User: The target is a DUF3168 domain-containing protein from the Rhizobium/Agrobacterium group, possibly just one domain of it. Where does this 81-residue minibinder sit on it?

Target: MTAGKMIAGEVQKAIYDAMIAANCCDGRIYDGVPPDAVFPYHTIGDEQVSDDGGSCGNMWIVHCDIHSWSRPDSGSKAEVKAARSAAFEAVSAITDISGFQFDGVSLETARTLSDPDGITQHDVMTIKFLINSL

Starting binder: PTEVRIWPEGDFYVIEINKPDGRYGELEFNKTFTIEERKYVIALLISDVNLTPEGIKFSLEGKEQKALEETKELFLEVLNQ

Modelled complex:
């Protein structure tokens, strides 16, 4: 297992633990979504790890996608965007990643999508972590 | 027609696509994104809503019009591949 894969696993765990501690979507944070999942809920997406390449120490950039899903009868995007914002607040409170020096977290991008019927709303937020692996 | 709105919001540029069939996609990306990063996320947005080049009305709203025109140019580049 490379250091990059170890870092990605620790970042995912830290994200999950932070979102659970903040009670994001009432603790509905899934890896495999149950067939009768209650909305709103989150899933945590893939991690992508890169070395920044030029530093004297090992600097890792980790991107992770956090998904939010809602299905209001109104078709409003307010609930799914609020869920994403609460998740970002929870993740922003992370101060360390086990076994690594934590340098920062930032919101990189978000996409909010809906079906033509406007009922199911899906938000994908990409978070960047800056981590020193020393 | 399909409406594509582009505007700046805080540290982000925003692209919103509203299709006549009701399909919707909104993309926010950080103003610090490189050209290649912007192309990538724009491609995801275009794919998410299955956008084709025909019948698009653009609205570039607010300040930073030069940056918004550049964003529109990138959007069209990705769309037309």
């Amino acid at each position: 297992m490379t250091a990059g894969k170890m870092i990605a696993g620790e970042v995912q765990k830290a994200i999950y633990d932070a979102m659970i501690a903040a009670n994001c979507c009432d603790g509905r944070i899934y890896d495999g979504v149950p067939p009768d999942a209650v909305f709103p809920y989150h899933t945590i997406g893939d991690e992508q790890v890169s070395d920044d390449g030029g530093s004297c120490g090992n600097m890792w950039i980790v991107h992770c996608d956090i998904h939010s899903w809602s299905r209001p009868d109104s078709g409003s995007k307010a609930e799914v965007k609020a869920a994403r914002s609460a998740a970002f607040e929870a993740v922003s409170a992370i101060t360390d990643i086990s076994g690594f020096q934590f340098d920062g977290v930032s919101l990189e991008t978000a996409r909010t999508l809906s079906d033509p019927d406007g009922i199911t709303q899906h938000d994908v937020m990409t978070i960047k972590f800056l981590i020193n692996s020393l | 027609p399909t409406e594509v709105r582009i505007w700046p919001e805080g540290d982000f540029y925003v692209i919103e696509i509203n299709k006549p069939d009701g399909r919707y996609g909104e993309l926010e990306f950080n103003k610090t994104f490189t050209i290649e990063e912007r192309k990538y996320v724009i491609a995801l947005l275009i794919s998410d809503v299955n956008l084709t080049p025909e019948g698009i009305k653009f609205s570039l709203e607010g300040k930073e019009q030069k940056a918004l025109e550049e964003t529109k140019e990138l959007f069209l580049e990705v769309l037309n591949q």

Reply: It lies along the target strand running from L107 to S114, beside the helical residues K77, K81 and R84. The binder's third strand pairs with that strand through backbone hydrogen bonds, while its first helix covers target R111 and L113. All structures and binding outcomes here are computational estimates, and none has been measured.

User: What happens with L to Y at position 27 and L to W at position 45 of the binder?

Reply: L27, on the pairing strand, rests against target R111, which the helix residue L45 only grazes. The variant comes out far behind in the prediction, with no reliable placement on the target. The larger rings may crowd the space around R111, though neither can be blamed separately.

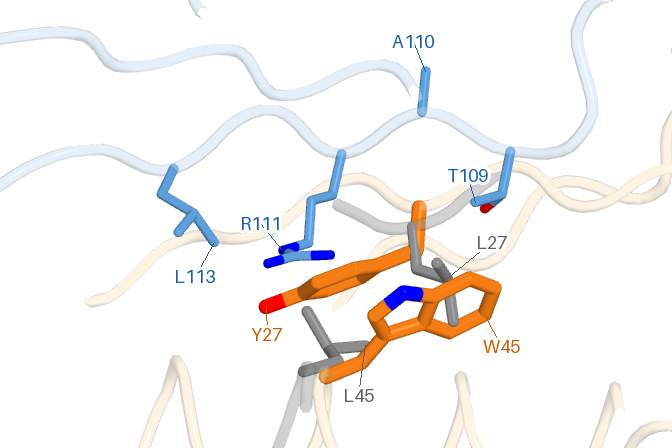
L to Y at position 27 and L to W at position 45, with old side chains gray, new ones orange, and target T109, A110, R111 and L113 blue. Throughout, dashed lines are the polar contacts of just the one model drawn; the text goes by what most predictions agree on, which may be fewer bonds.

User: How about Y to L at position 24 with E to D at position 26?

Reply: Both belong to the pairing strand. Y24 lies against target K77, E26 forms a salt bridge with target K81, and their backbones bond to target S114 and T112, respectively. The calculation strongly disfavors the pair and finds no dependable binding arrangement. Aspartate may be too short to reach K81, or leucine a poor substitute for the ring.

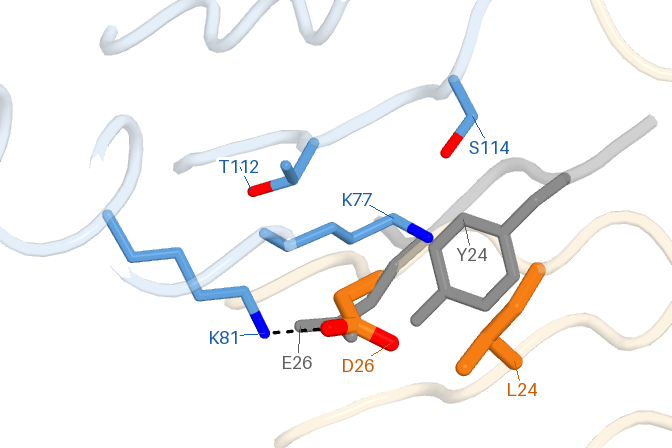
Y to L at position 24 and E to D at position 26, near target K77, K81, T112 and S114.

User: And D to A at position 21 with F to I at position 33?

Reply: These are loop residues: D21 brushes target P116, and F33 leans on target E108. This round falls far behind in the prediction, and the binder's position becomes uncertain. Those modest contacts do not explain so large a loss.

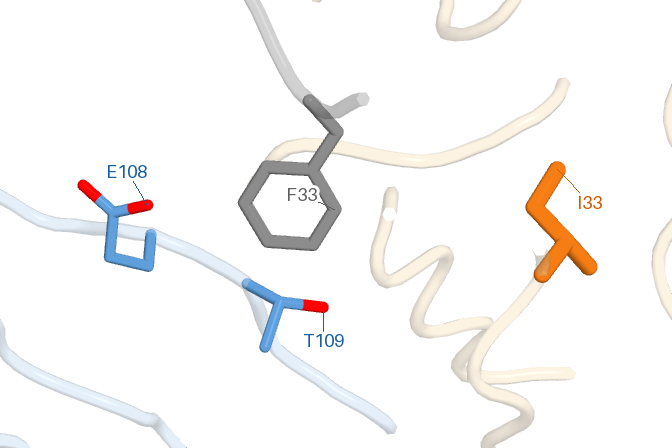
F to I at position 33, overlaid on the parent's pose beside target E108 and T109.

User: What about G to F at position 22 and F to S at position 29?

Reply: On the pairing strand, G22 lightly contacts target D115 and P116, as F29 does target E108 and T109. The variant is heavily disfavored by the calculation and has no convincing docked position. With so little direct contact at stake, the changes may disturb the binder's own fold.

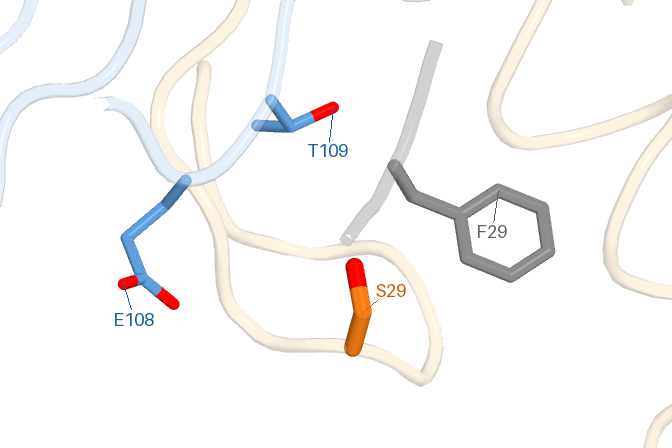
F to S at position 29, overlaid on the parent's pose near target E108 and T109.

User: Suppose the changes are F to L at position 29 and V to A at position 41.

Reply: F29 skims target E108 and T109, and V41, in the helix, just reaches T109. The prediction is about level, so the starting design remains the parent sequence. L29 makes no lasting target contact, while A41 grazes target T109 and R111. Binder F12 loses its packing with target L107, and binder E28 its backbone hydrogen bond to T109, apparently at little net cost.

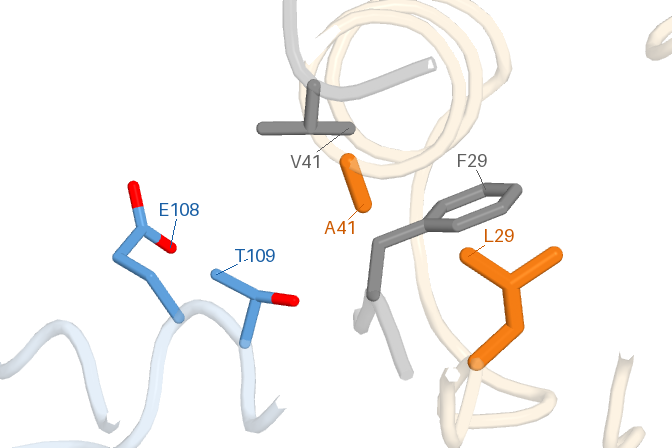
F to L at position 29 and V to A at position 41, by target E108 and T109.

User: What does E to W at position 26 do?

Reply: E26 pairs with target K81 by charge and target T112 by backbone. Tryptophan comes out far behind in the prediction, leaving no trustworthy complex. Losing the salt bridge probably hurts, and the bulky ring may add to the cost.

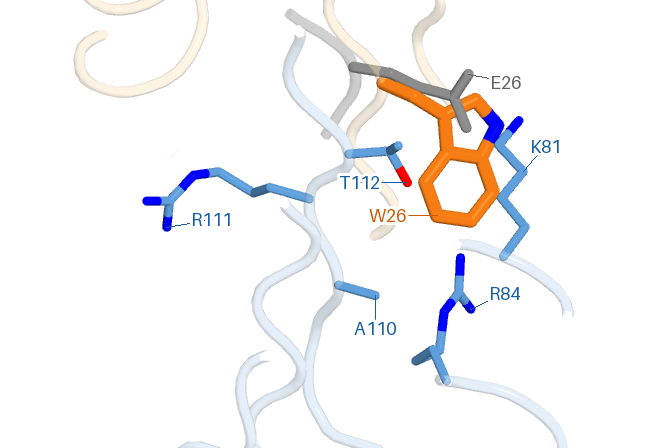
E to W at position 26, among target K81, R84 and T112.

User: And F to H at position 33?

Reply: F33 sits against target E108. The calculation has no real preference, and the change is not kept. H33 hardly reaches E108, which suggests that close phenylalanine packing is dispensable here.

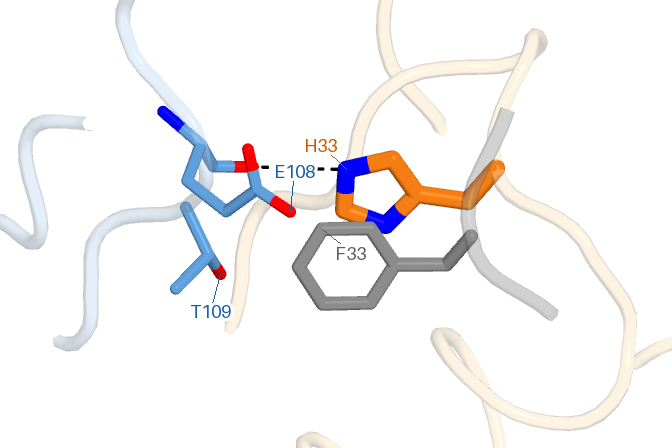
F to H at position 33, beside target E108 and T109.

User: What about V to A at position 41 by itself?

Reply: V41 has only a glancing contact with target T109. Alanine comes out ahead in the prediction and enters the parent sequence. It makes no steady target contact, but binder L27 now packs against T109, while binder E28 loses its backbone hydrogen bond to that residue. A smaller side chain may let its neighbors settle closer. This also suggests that leucine at position 29 cancels the benefit in the earlier pairing.

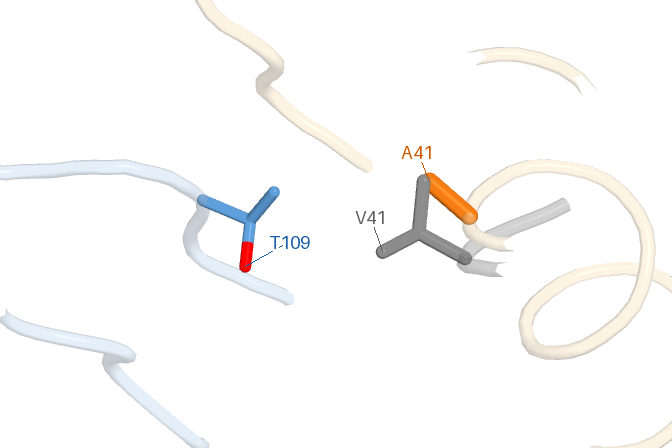
V to A at position 41, near target T109.

User: How do R to M at position 23 and E to Y at position 26 fare?

Reply: In this parent, strand residue R23 brushes target S114 and P116, and E26 holds its salt bridge to target K81. The pair is disfavored by the calculation. M23 has no persistent target contact, while Y26 keeps the backbone bond to target T112 and packs against it. That packing may not repay the lost charge pair, although position 23 could contribute too.

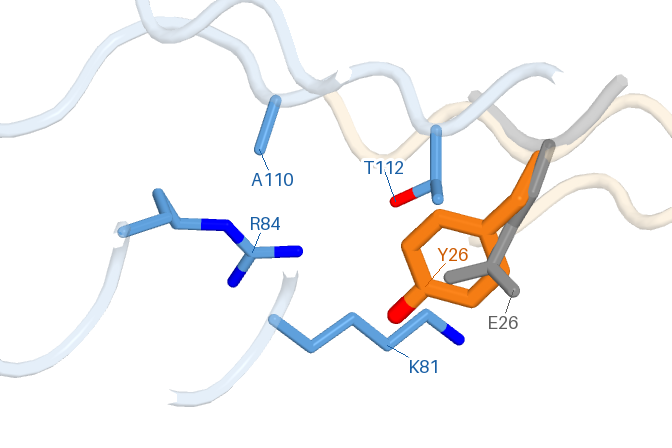
E to Y at position 26, with target K81, R84, A110 and T112.

User: What about E to M at position 28 with L to Q at position 44?

Reply: Strand residue E28 forms a salt bridge with target R84 and meets target A110 through both packing and backbone bonding. Helix residue L44 lies against target R111. The variant is favored by the calculation and becomes the parent sequence. M28 gives up the salt bridge, keeps the A110 contacts and reaches target L107, while Q44 still rests on R111. Added nonpolar contact plausibly explains the gain, but neither change is isolated.

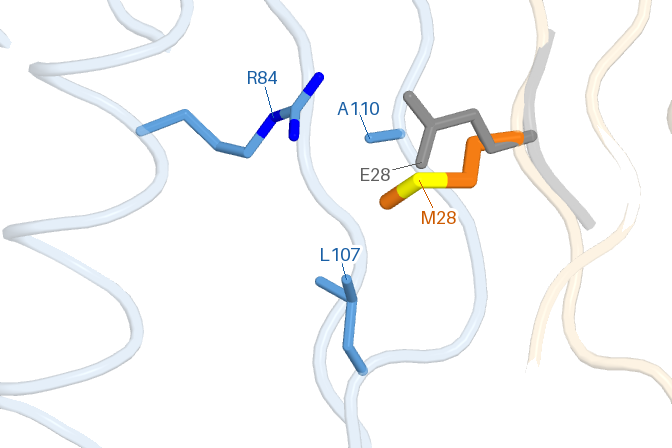
E to M at position 28, with target R84, L107 and A110.

User: And Y to E at position 24 with E to Q at position 26?

Reply: Y24 here packs against target K77 and T112 and bonds to the backbone of target S114, while E26 pairs with target K81. The result lands far behind in the prediction. E24 gains a salt bridge to K77, but the ring's packing and the S114 bond disappear. Q26 keeps the T112 backbone bond and offers K81 a hydrogen bond. A new charge pair seemingly cannot make up for what both positions surrender.

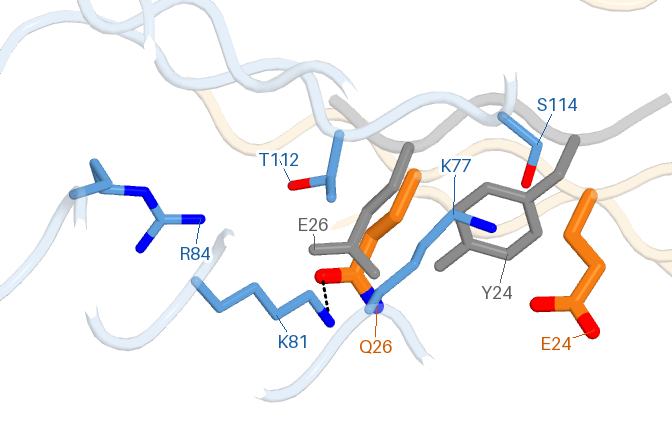
Y to E at position 24 and E to Q at position 26, near target K77, K81, T112 and S114.

User: What follows from F to L at position 33 and Q to L at position 44?

Reply: F33 now contacts target E108 and T109, and Q44 contacts target R111. This combination comes out ahead in the prediction, and both changes carry forward. L33 packs against E108 and the restored L44 against R111. Binder N30 also settles onto E108, while M28 loses its packing with target A110. Leucine may fit the loop better, or better suit the hydrocarbon stretch of R111; the round cannot separate these effects.

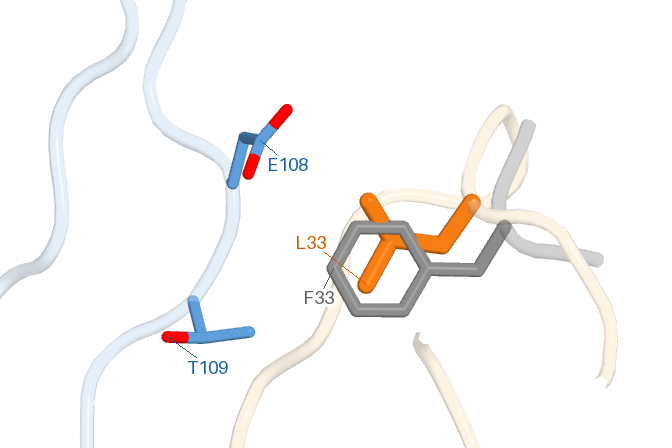
F to L at position 33, beside target E108 and T109.

User: How about F to K at position 29 and L to W at position 44?

Reply: F29 only skirts target E108 and T109, whereas L44 presses on target R111. The calculation strongly disfavors this variant and cannot place it reliably. Lysine may unsettle the binder's own packing, or tryptophan may be too large beside R111.

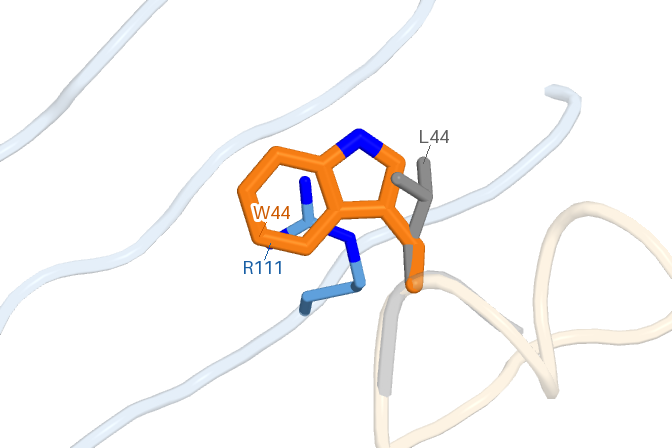
L to W at position 44, overlaid on the parent's pose at target R111.

User: And E to S at position 26 with F to N at position 29?

Reply: E26 engages target K81 and T112, and F29 lightly meets target E108 and T109. The pair comes out far behind in the prediction, without a credible bound arrangement. Serine cannot supply the salt bridge, and asparagine may remove nonpolar support within the binder.

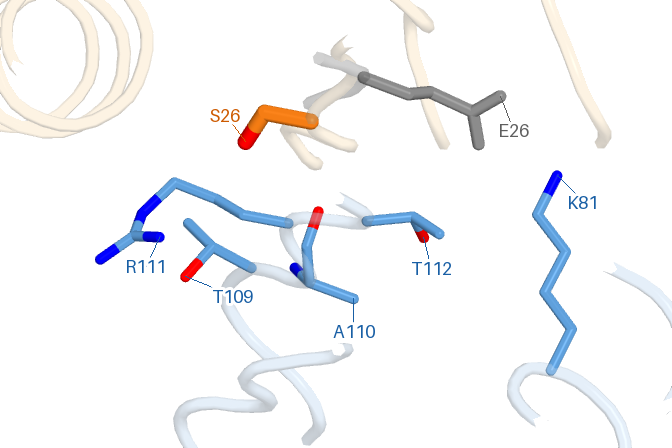
E to S at position 26, overlaid on the parent's pose near target K81 and T112.

User: What about F to Y at position 12 and E to P at position 26?

Reply: F12, on the second strand, rests on target L107, and E26 bonds to target K81 and T112. These changes are sharply disfavored by the calculation, and no clear placement emerges. Proline lacks both the charge and the backbone NH used in strand pairing, making it the likelier cause, though tyrosine's share is unknown.

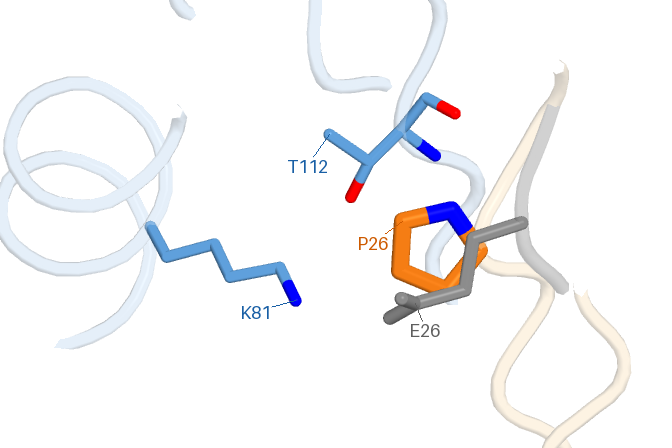
E to P at position 26, overlaid on the parent's pose by target K81 and T112.

User: How do N to S at position 30 and L to K at position 44 compare?

Reply: Strand residue N30 hydrogen-bonds to the backbones of target L107 and E108 and packs against E108, while L44 lies on target R111. The prediction is roughly even, so the parent sequence stays. S30 keeps the E108 contacts but drops the L107 bond, and K44 packs against R111 despite their like charges. The preserved backbone pairing and packing may be enough.

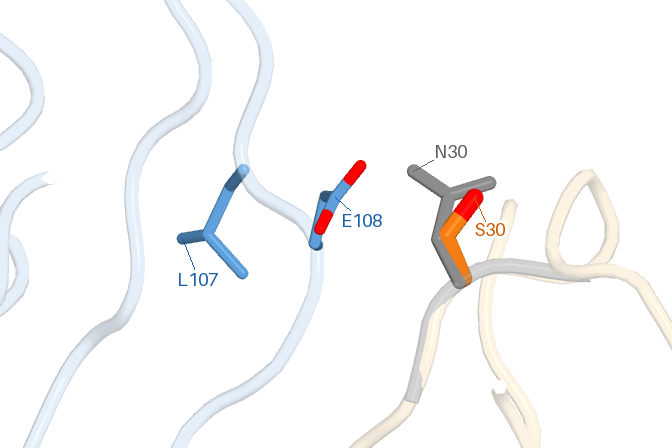
N to S at position 30, with target L107 and E108.

User: And Y to Q at position 24 with L to H at position 33?

Reply: Y24 leans on target K77 and pairs with the backbone of target S114, while L33 touches target E108. The variant falls far behind in the prediction. Q24 keeps the backbone bond and hydrogen-bonds to K77, and H33 both packs against and hydrogen-bonds to E108. Binder M28 regains packing with target A110, and binder E37 no longer sits near the like-charged E108. Since histidine at position 33 is tolerated in an earlier parent, losing the tyrosine ring is the likelier problem.

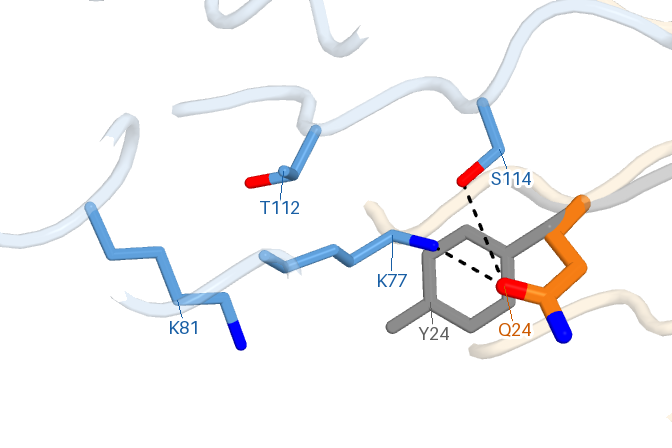
Y to Q at position 24, near target K77, K81, T112 and S114.

User: Which design is best overall?

Reply: The standing parent sequence is: PTEVRIWPEGDFYVIEINKPDGRYGELMFNKTLTIEERKYAIALLISDVNLTPEGIKFSLEGKEQKALEETKELFLEVLNQ

It carries E to M at position 28, F to L at position 33 and V to A at position 41. It comes out far ahead of the start in the prediction, with a confidently modelled interface.

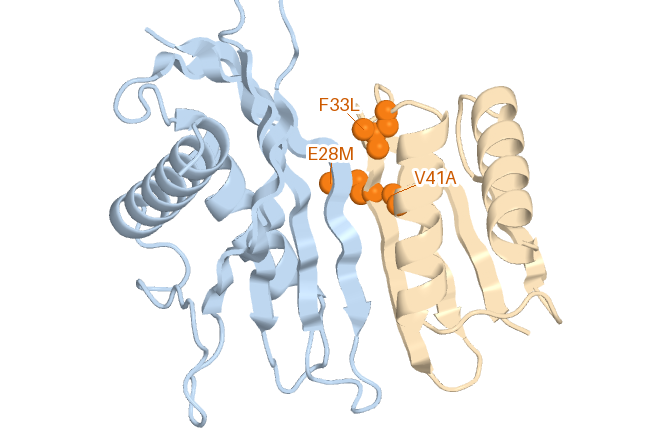
The whole final complex, with the target pale blue, the binder pale orange and side chains that differ from the start as orange spheres.

User: What does this target want from a binder?

Reply: The predictions favor a strand whose positions 24, 26, 28 and 30 pair with the backbones of target S114, T112, A110 and E108. Along it, they favor tyrosine at 24 against target K77 and glutamate at 26 opposite target K81. Every variant replacing either falls behind, though most carry a second change.

Around that strand, the favored design uses nonpolar side chains: F12 and M28 on target L107, L27 on target T109 and R111, L33 on target E108, and L44 on R111, which also forms a salt bridge with binder D48. Small alanine is preferred to valine at 41, and serine at 30 with lysine at 44 is tolerated.

The calculations argue against large aromatics at 27, 44 and 45 and polar residues at 29, although that evidence comes from paired changes. They also disfavor giving up the ring at 24, even where the replacement makes a new hydrogen bond or salt bridge.